Researcher: A methionine on a helix of the target lies among several side chains of the starting nanobody. The target is a putative Se/S carrier protein-like domain-containing protein from Bacillota.

Target sequence: MHIHMSIILVLSSVTYALKSQELLKKNNIYASLTRSPAVKAVKGCGYGLLIPASQEMRAIQILQNAGVNIIGIIS

Starting nanobody: EVQLVESGGGLVQPGRSLTLSCAASGFTGRIYSMGWYRQAPGKQRELVAAINRSEPSYADSVKGRFTISRDNAKNSIYLQMNSLRPEDTALYYCAALVRRRGAKFYWGQGTQVTVSS

Predicted complex (target, then binder):
């Protein structure tokens, strides 16, 4: 799998991860929840959102406008 | 504080070219990605082009006509706009995604591009 095809947005809670997944879906960005070892290494939250790398700016702009804090990006 | 300063907008005839520039300053982390958005009167702001560490991407309406480029030494991006059309008329905003306790999205103030037949 090419690491440049996907990125993981790390969120501060499972509640925000689920909220973010739904919001992105409404904007035609389809995110998968993930609890890979890399996400677990980020302090606090065990949940990330796996999205296509090409959607990075759109996804983060949408989430920030909705008040969602992104605590890391894994690529 | 993070600042994004756009320049290069103006009035041009259809079929002509313009180059927009955006310089980023005032950040304390790495810039993940930068891009150009545009907003025409009465329309929502839309992503036109973006560039990250991997490669550029474009909105379908500008593919083949617009080219984004990045100068990492200057923390700057450029948008070469060729074959301009009246429907490209918009306020063009620079945007940057910056590492600051996670990721944070910043906007410039915009530069106007007007394509008049």
């Amino acid at each position: 799998m090419h690491i440049h095809m996907s990125i993981i947005l790390v969120l501060s809670s499972v509640t925000y991860a689920l909220k973010s997944q739904e919001l992105l879906k409404k904007n035609n960005i389809y995110a998968s929840l993930t609890r890979s070892p890399a996400v677990k290494a980020v302090k606090g939250c065990g949940y990330g959102l796996l999205i296509p790398a090409s959607q990075e700016m759109r996804a983060i702009q949408i989430l920030q406008n909705a008040g969602v804090n992104i605590i890391g990006i894994i690529s | 504080e993070v600042q994004l300063v756009e320049s290069g907008g103006g009035l041009v005839q259809p079929g002509r070219s313009l180059t927009l520039s955006c310089a980023a300053s005032g950040f304390t982390g790495r810039i993940y990605s930068m891009g150009w958005y545009r907003q025409a009167p009465g329309k929502q702001r839309e992503l036109v082009a973006a560039i990250n560490r991997s490669e550029p991407s474009y909105a379908d309406s500008v593919k083949g006509r617009f080219t984004i480029s990045r100068d990492n030494a200057k923390n700057s991006i450029y948008l070469q706009m060729n074959s301009l059309r009246p429907e490209d008329t918009a306020l063009y905003y620079c945007a940057a995604l910056v590492r600051r306790r996670g990721a944070k999205f910043y906007w410039g103030q915009g530069t106007q591009v007007t394509v008049s037949s």

Modeller: That residue is target Met57, numbering each chain sequentially, without an antibody scheme. All structures and mutation effects here are computed predictions, not measurements. Each candidate is a mutant of the parent, the best binder so far, and is compared with it.

Researcher: True or false: p.Gly102Leu, in CDR3, makes the nanobody a weaker binder.

Modeller: True, it is predicted to be weaker. The glycine only grazes target Ile70, Ile71 and Gly72, and with leucine no reliable bound arrangement emerges. There may be too little room for it.

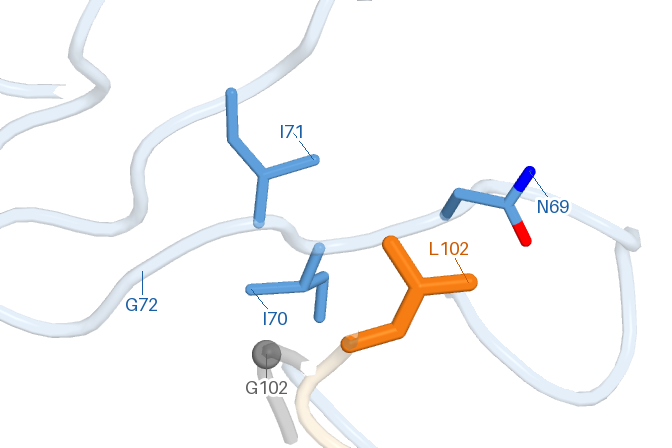
Binder p.Gly102Leu beside target Asn69 to Gly72, with the old residue gray, the new orange and the target's residues blue. In every panel, a dashed line is a polar contact in that particular model; the text goes by what most predictions agree on, which may be fewer bonds.

Researcher: Suppose p.Phe105Ser is introduced into CDR3. What happens to binding?

Modeller: It is expected to weaken. Binder Phe105 rests against target Met57 and Gln61, and its backbone hydrogen-bonds to target Gln64. Serine leaves the docking uncertain, probably because it cannot cover the helix as the ring does.

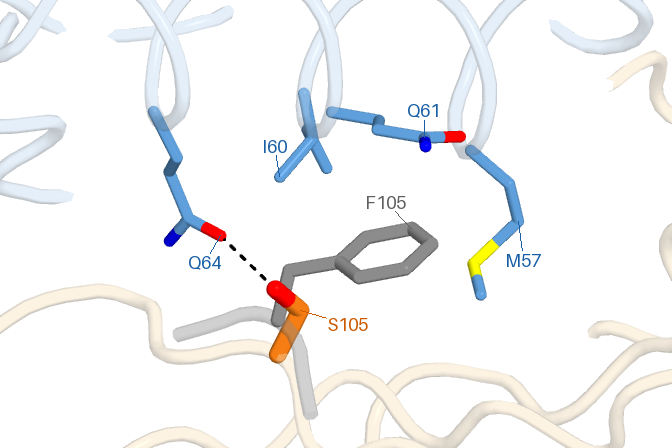
Binder p.Phe105Ser with target Met57, Ile60, Gln61 and Gln64.

Researcher: Does p.Gly102Gln bring stronger binding than the parent's?

Modeller: No, predicted binding weakens. The glycine's light contact with target Ile70 to Gly72 gives way to an ill-defined complex. A polar side chain fares like leucine, which suggests that hydrophobicity is not the problem.

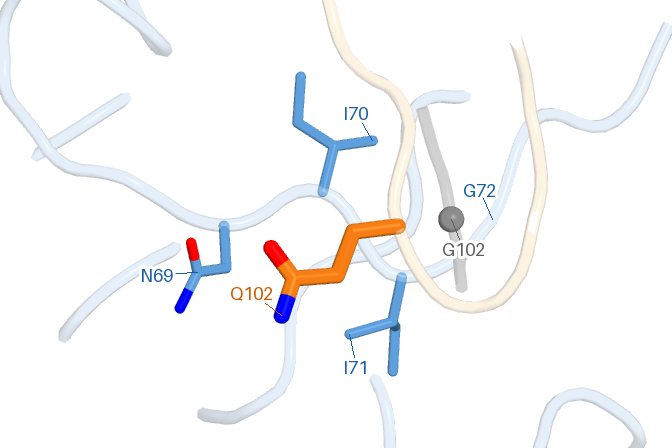
Binder p.Gly102Gln beside target Asn69 to Gly72.

Researcher: p.Arg53His, in CDR2: good idea or bad idea for binding?

Modeller: Neither, as modelled binding holds steady, and the parent stays. The arginine skims target His4 and Ser75, while histidine makes no lasting contact, so those peripheral touches seem to contribute little.

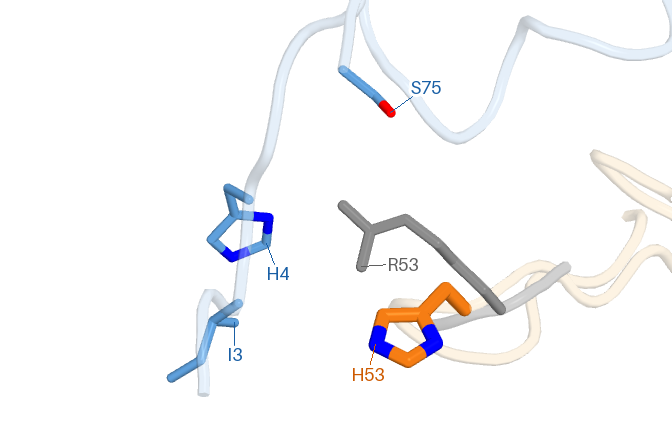
Binder p.Arg53His with target Ile3, His4 and Ser75.

Researcher: With p.Gly102Thr, is binding tightened or loosened?

Modeller: Loosened, by the prediction. Even this modest side chain, replacing the glycine beside target Ile70 to Gly72, leaves the binder without a dependable placement. The loop may need backbone angles that glycine adopts most easily.

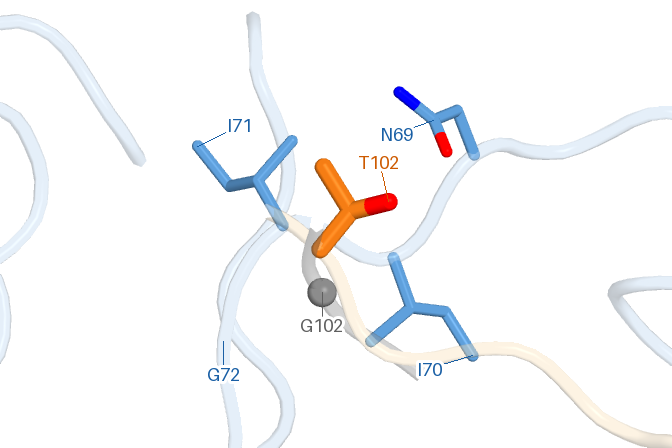
Binder p.Gly102Thr beside target Asn69 to Gly72.

Researcher: True or false: p.Gly35Ile, in CDR1, weakens binding.

Modeller: True, as computed. Binder Gly35 just reaches target Met57, and the isoleucine candidate has no trustworthy docking. The absence of a side chain plausibly leaves space that the methionine needs.

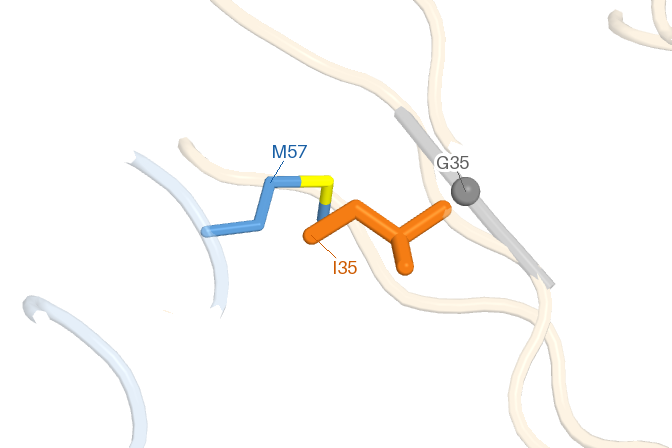
Binder p.Gly35Ile near target Met57, with the candidate laid onto the parent's pose.

Researcher: Suppose p.Gly102Arg goes in. What happens?

Modeller: Binding is predicted to weaken. Arginine is long and flexible, yet putting it where glycine brushes target Ile70 to Gly72 also leaves the complex unresolved. A positive charge apparently offers no compensation.

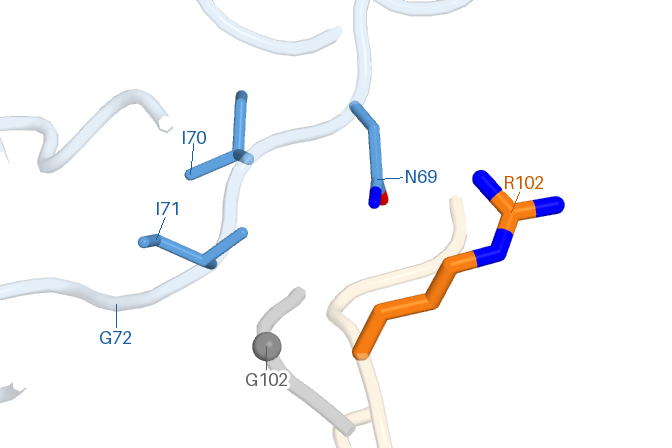
Binder p.Gly102Arg beside target Asn69 to Gly72.

Researcher: Does p.Gly102Ile give stronger binding than the parent's?

Modeller: No, modelled binding weakens, again with no clear placement to replace the glycine's approach to target Ile70 to Gly72. Hydrophobic, polar and charged replacements all lose, pointing to glycine's small size or backbone freedom. The starting nanobody remains the parent.

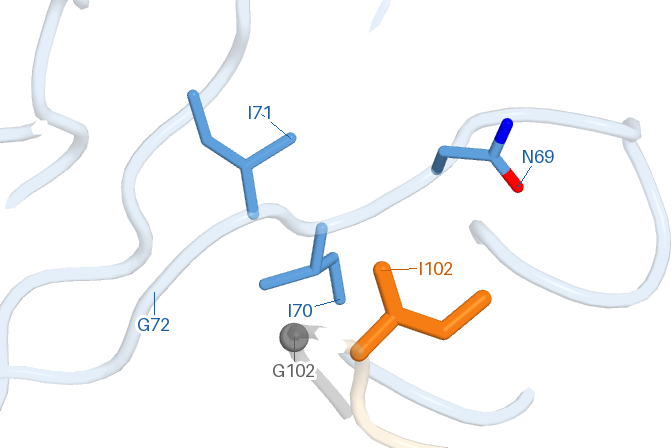
Binder p.Gly102Ile beside target Asn69 to Gly72.

Researcher: p.Ala103Ile, next along CDR3: good idea or bad?

Modeller: Good idea, predicted affinity rises. Alanine contacts target Ile73 and forms a backbone-to-backbone hydrogen bond with target Ile70. Isoleucine keeps both and adds packing against target Ile60, Ile70 and Gly72, so its branched side chain seems to fill a hydrophobic patch better. Elsewhere, binder Tyr37 gains a hydrogen bond to target Gln61, and binder Leu97 reaches target Met57. This candidate becomes the parent.

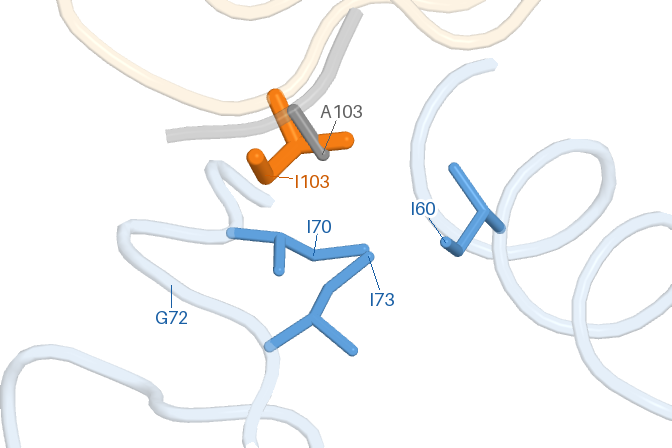
Binder p.Ala103Ile with target Ile60, Ile70, Gly72 and Ile73.

Researcher: With p.Ile103Phe, is binding tightened or loosened?

Modeller: Loosened, in the prediction. The ring still meets target Ile70, Gly72 and Ile73 but loses Ile60, and the backbone bonds to target Gln64 instead of Ile70. Binder Leu97 also comes away from target Glu56 and Met57. The patch seems to suit a branched shape better than a large flat one, and isoleucine stays.

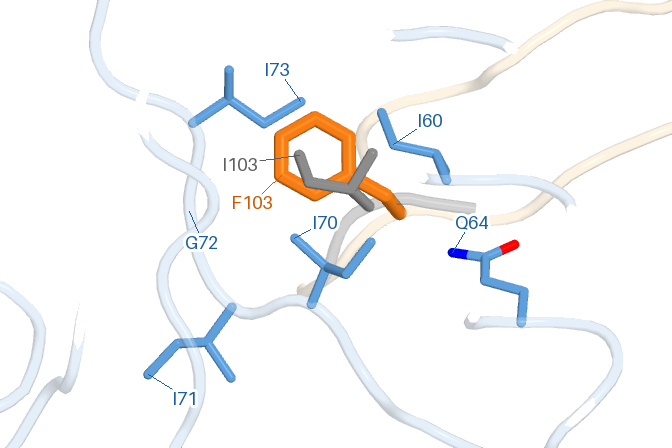
Binder p.Ile103Phe with target Ile60, Gln64 and Ile70 to Ile73.

Researcher: True or false: p.Ala96Val, in CDR3, makes a weaker binder.

Modeller: True, by the computation. Both residues make only glancing contact with target Met57, so the contacts do not explain the loss.

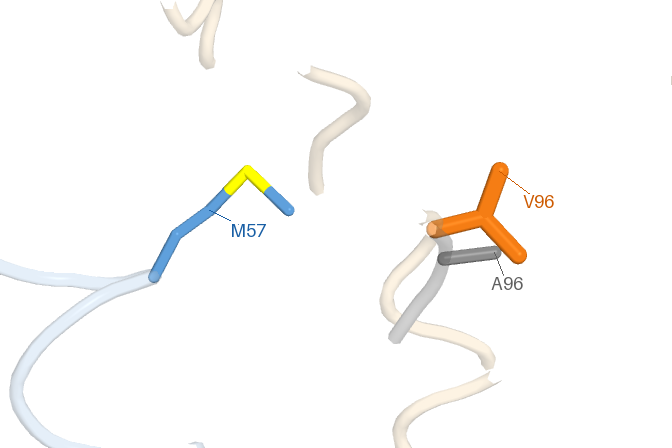
Binder p.Ala96Val near target Met57.

Researcher: Suppose CDR1 takes p.Met34Phe. What happens to binding?

Modeller: Little change is expected, and the mutation is not kept. Either residue scarcely reaches target Met57. Binder Ala50 loses its contact with that methionine, and binder Arg53 a hydrogen bond to target Ser75, at no evident net cost.

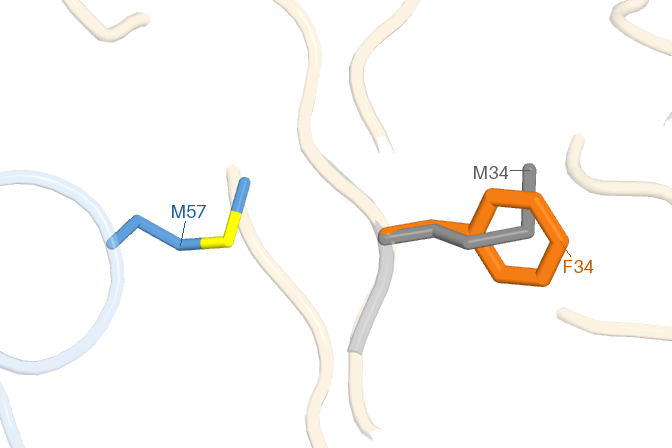
Binder p.Met34Phe near target Met57.

Researcher: Does p.Phe105Arg bring stronger binding than the parent's?

Modeller: No, predicted binding weakens greatly. Without the ring against target Met57 and Gln61, no convincing complex forms. Small serine and long arginine both lose, suggesting that this position needs a hydrophobic surface and that size alone is insufficient.

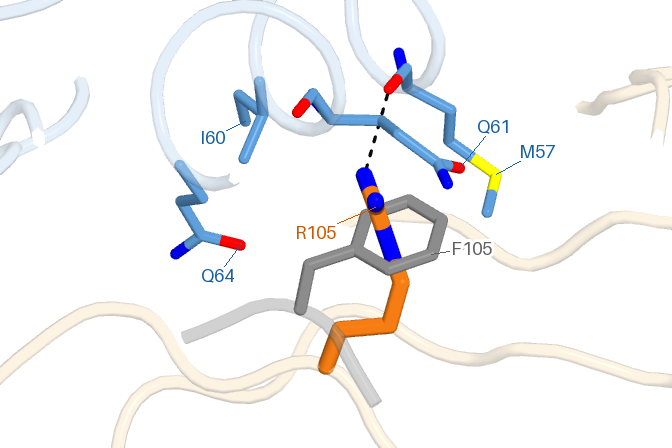
Binder p.Phe105Arg with target Met57, Ile60, Gln61 and Gln64.

Researcher: p.Tyr32Arg, in CDR1: good idea or bad?

Modeller: Good idea, with a large rise in predicted affinity. Tyrosine leans on target Ile73. Arginine keeps that contact, lies against target Glu56 and forms a salt bridge with it. Its hydrocarbon stem and charged tip probably suit this boundary between hydrophobic and acidic surface.

Binder Arg99 also gains contact with target Ile73. The improvement comes even though binder Tyr37 lets go of target Gln61 and binder Arg53 loses its bond to target Ser75. This is the new parent, carrying p.Tyr32Arg/p.Ala103Ile.

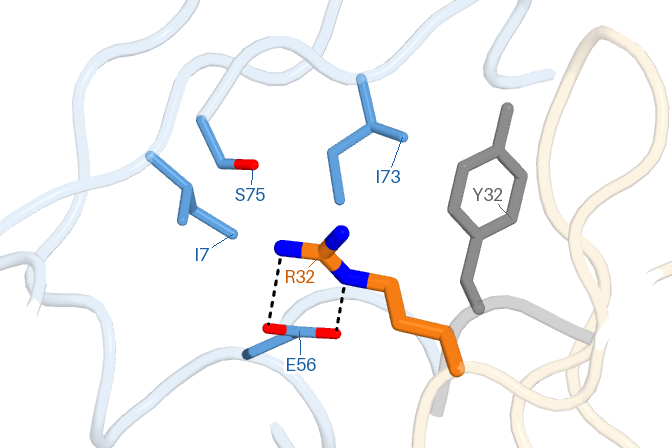
Binder p.Tyr32Arg with target Ile7, Glu56, Ile73 and Ser75.

Researcher: With p.Glu55Ala, in CDR2, is binding tightened or loosened?

Modeller: Loosened, as modelled, so glutamate stays. It only brushes target Met1, while alanine has no persistent partner, and the backbone of binder Ile103 gains a hydrogen bond to target Gln64. These changes give no clear reason for the drop.

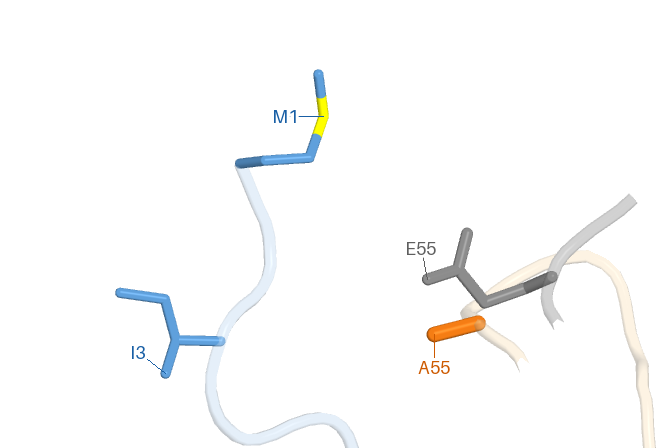
Binder p.Glu55Ala with target Met1 and Ile3.

Researcher: True or false: p.Ala95Phe, at the base of CDR3, weakens binding.

Modeller: True, and the predicted loss is large. Alanine sits just within reach of target Met57, and with phenylalanine the binder cannot be placed reliably. As at binder position 35, added bulk may crowd the methionine or disturb the nanobody's own packing.

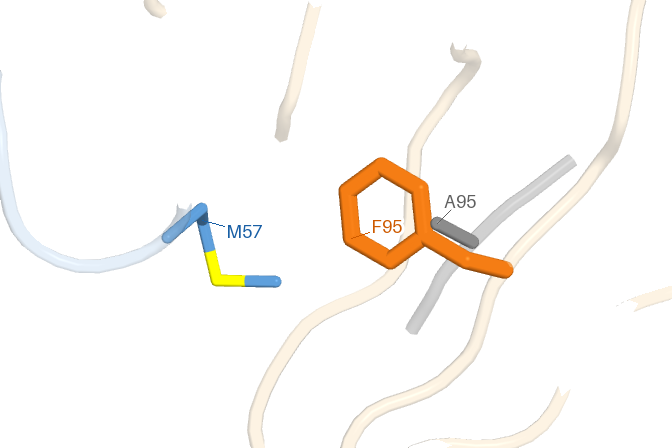
Binder p.Ala95Phe near target Met57.

Researcher: Suppose p.Arg101Met is introduced into CDR3. What follows?

Modeller: Predicted binding hardly shifts, and the parent stays. Both residues skim target Ile71 and Gly72, so the charge here seems to matter little.

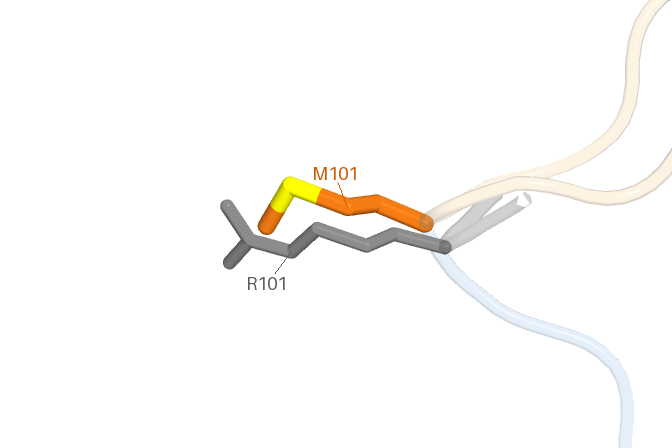
Binder p.Arg101Met, with no target residue close enough to be drawn.

Researcher: Does p.Ser57Asp, in CDR2, bring stronger binding than the parent's?

Modeller: Yes, stronger binding is predicted, and the mutation is kept. Serine has no stable partner, whereas aspartate forms a salt bridge with target Arg58, a charge pairing that likely drives the gain. Binder Tyr37 also settles against target Met57 and Gln61, and binder Ser54 against target Ala53. In exchange, binder Arg99 loses its packing against target Ile73, and binder Phe105 its backbone bond to target Gln64.

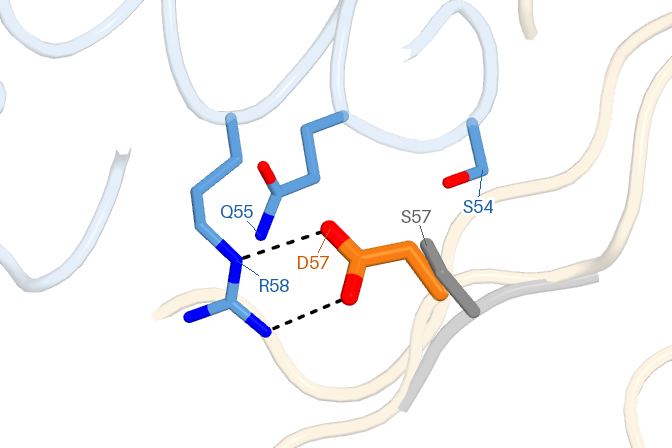
Binder p.Ser57Asp with target Ser54, Gln55 and Arg58, with the old binder laid onto the new pose.

Researcher: Which design comes out best overall?

Modeller: The one carrying p.Tyr32Arg/p.Ser57Asp/p.Ala103Ile, which has a confidently modelled interface and is predicted to bind far better than the start.

Its sequence: EVQLVESGGGLVQPGRSLTLSCAASGFTGRIRSMGWYRQAPGKQRELVAAINRSEPDYADSVKGRFTISRDNAKNSIYLQMNSLRPEDTALYYCAALVRRRGIKFYWGQGTQVTVSS

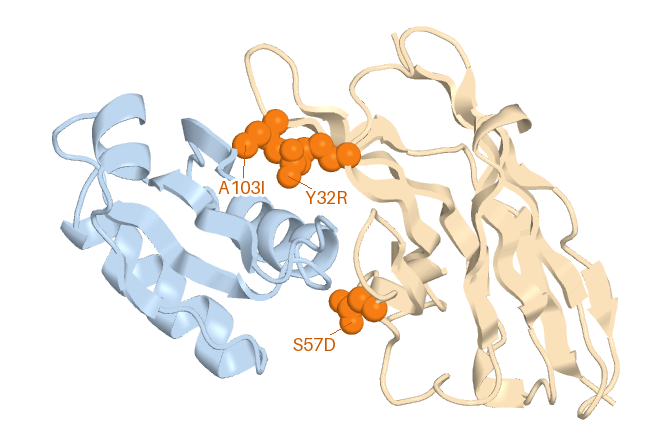
The whole final complex, with the target pale blue, the binder pale orange and the side chains that differ from the start as orange spheres.

Researcher: What does this target want from a binder?

Modeller: The predictions favor a hydrophobic centre flanked by matched charges. Binder Leu97, Ile103 and Phe105 together cover target Met57, Ile60, Ile70 and Ile73. Of the residues tried, branched isoleucine does best at 103 and aromatic phenylalanine at 105. Binder Arg32 supplies a positive charge for target Glu56, which also takes a hydrogen bond from binder Ser33, and binder Asp57 supplies a negative charge for target Arg58.

They also favor keeping binder Gly102 beside the target's strand, and keeping binder Gly35, Ala95 and Ala96 small near target Met57. Sparse contact at these positions does not signal room to grow, since every enlargement tried lowers predicted binding. They likewise argue against phenylalanine at binder position 103, a polar or charged residue at 105 and, for unclear reasons, alanine in place of binder Glu55.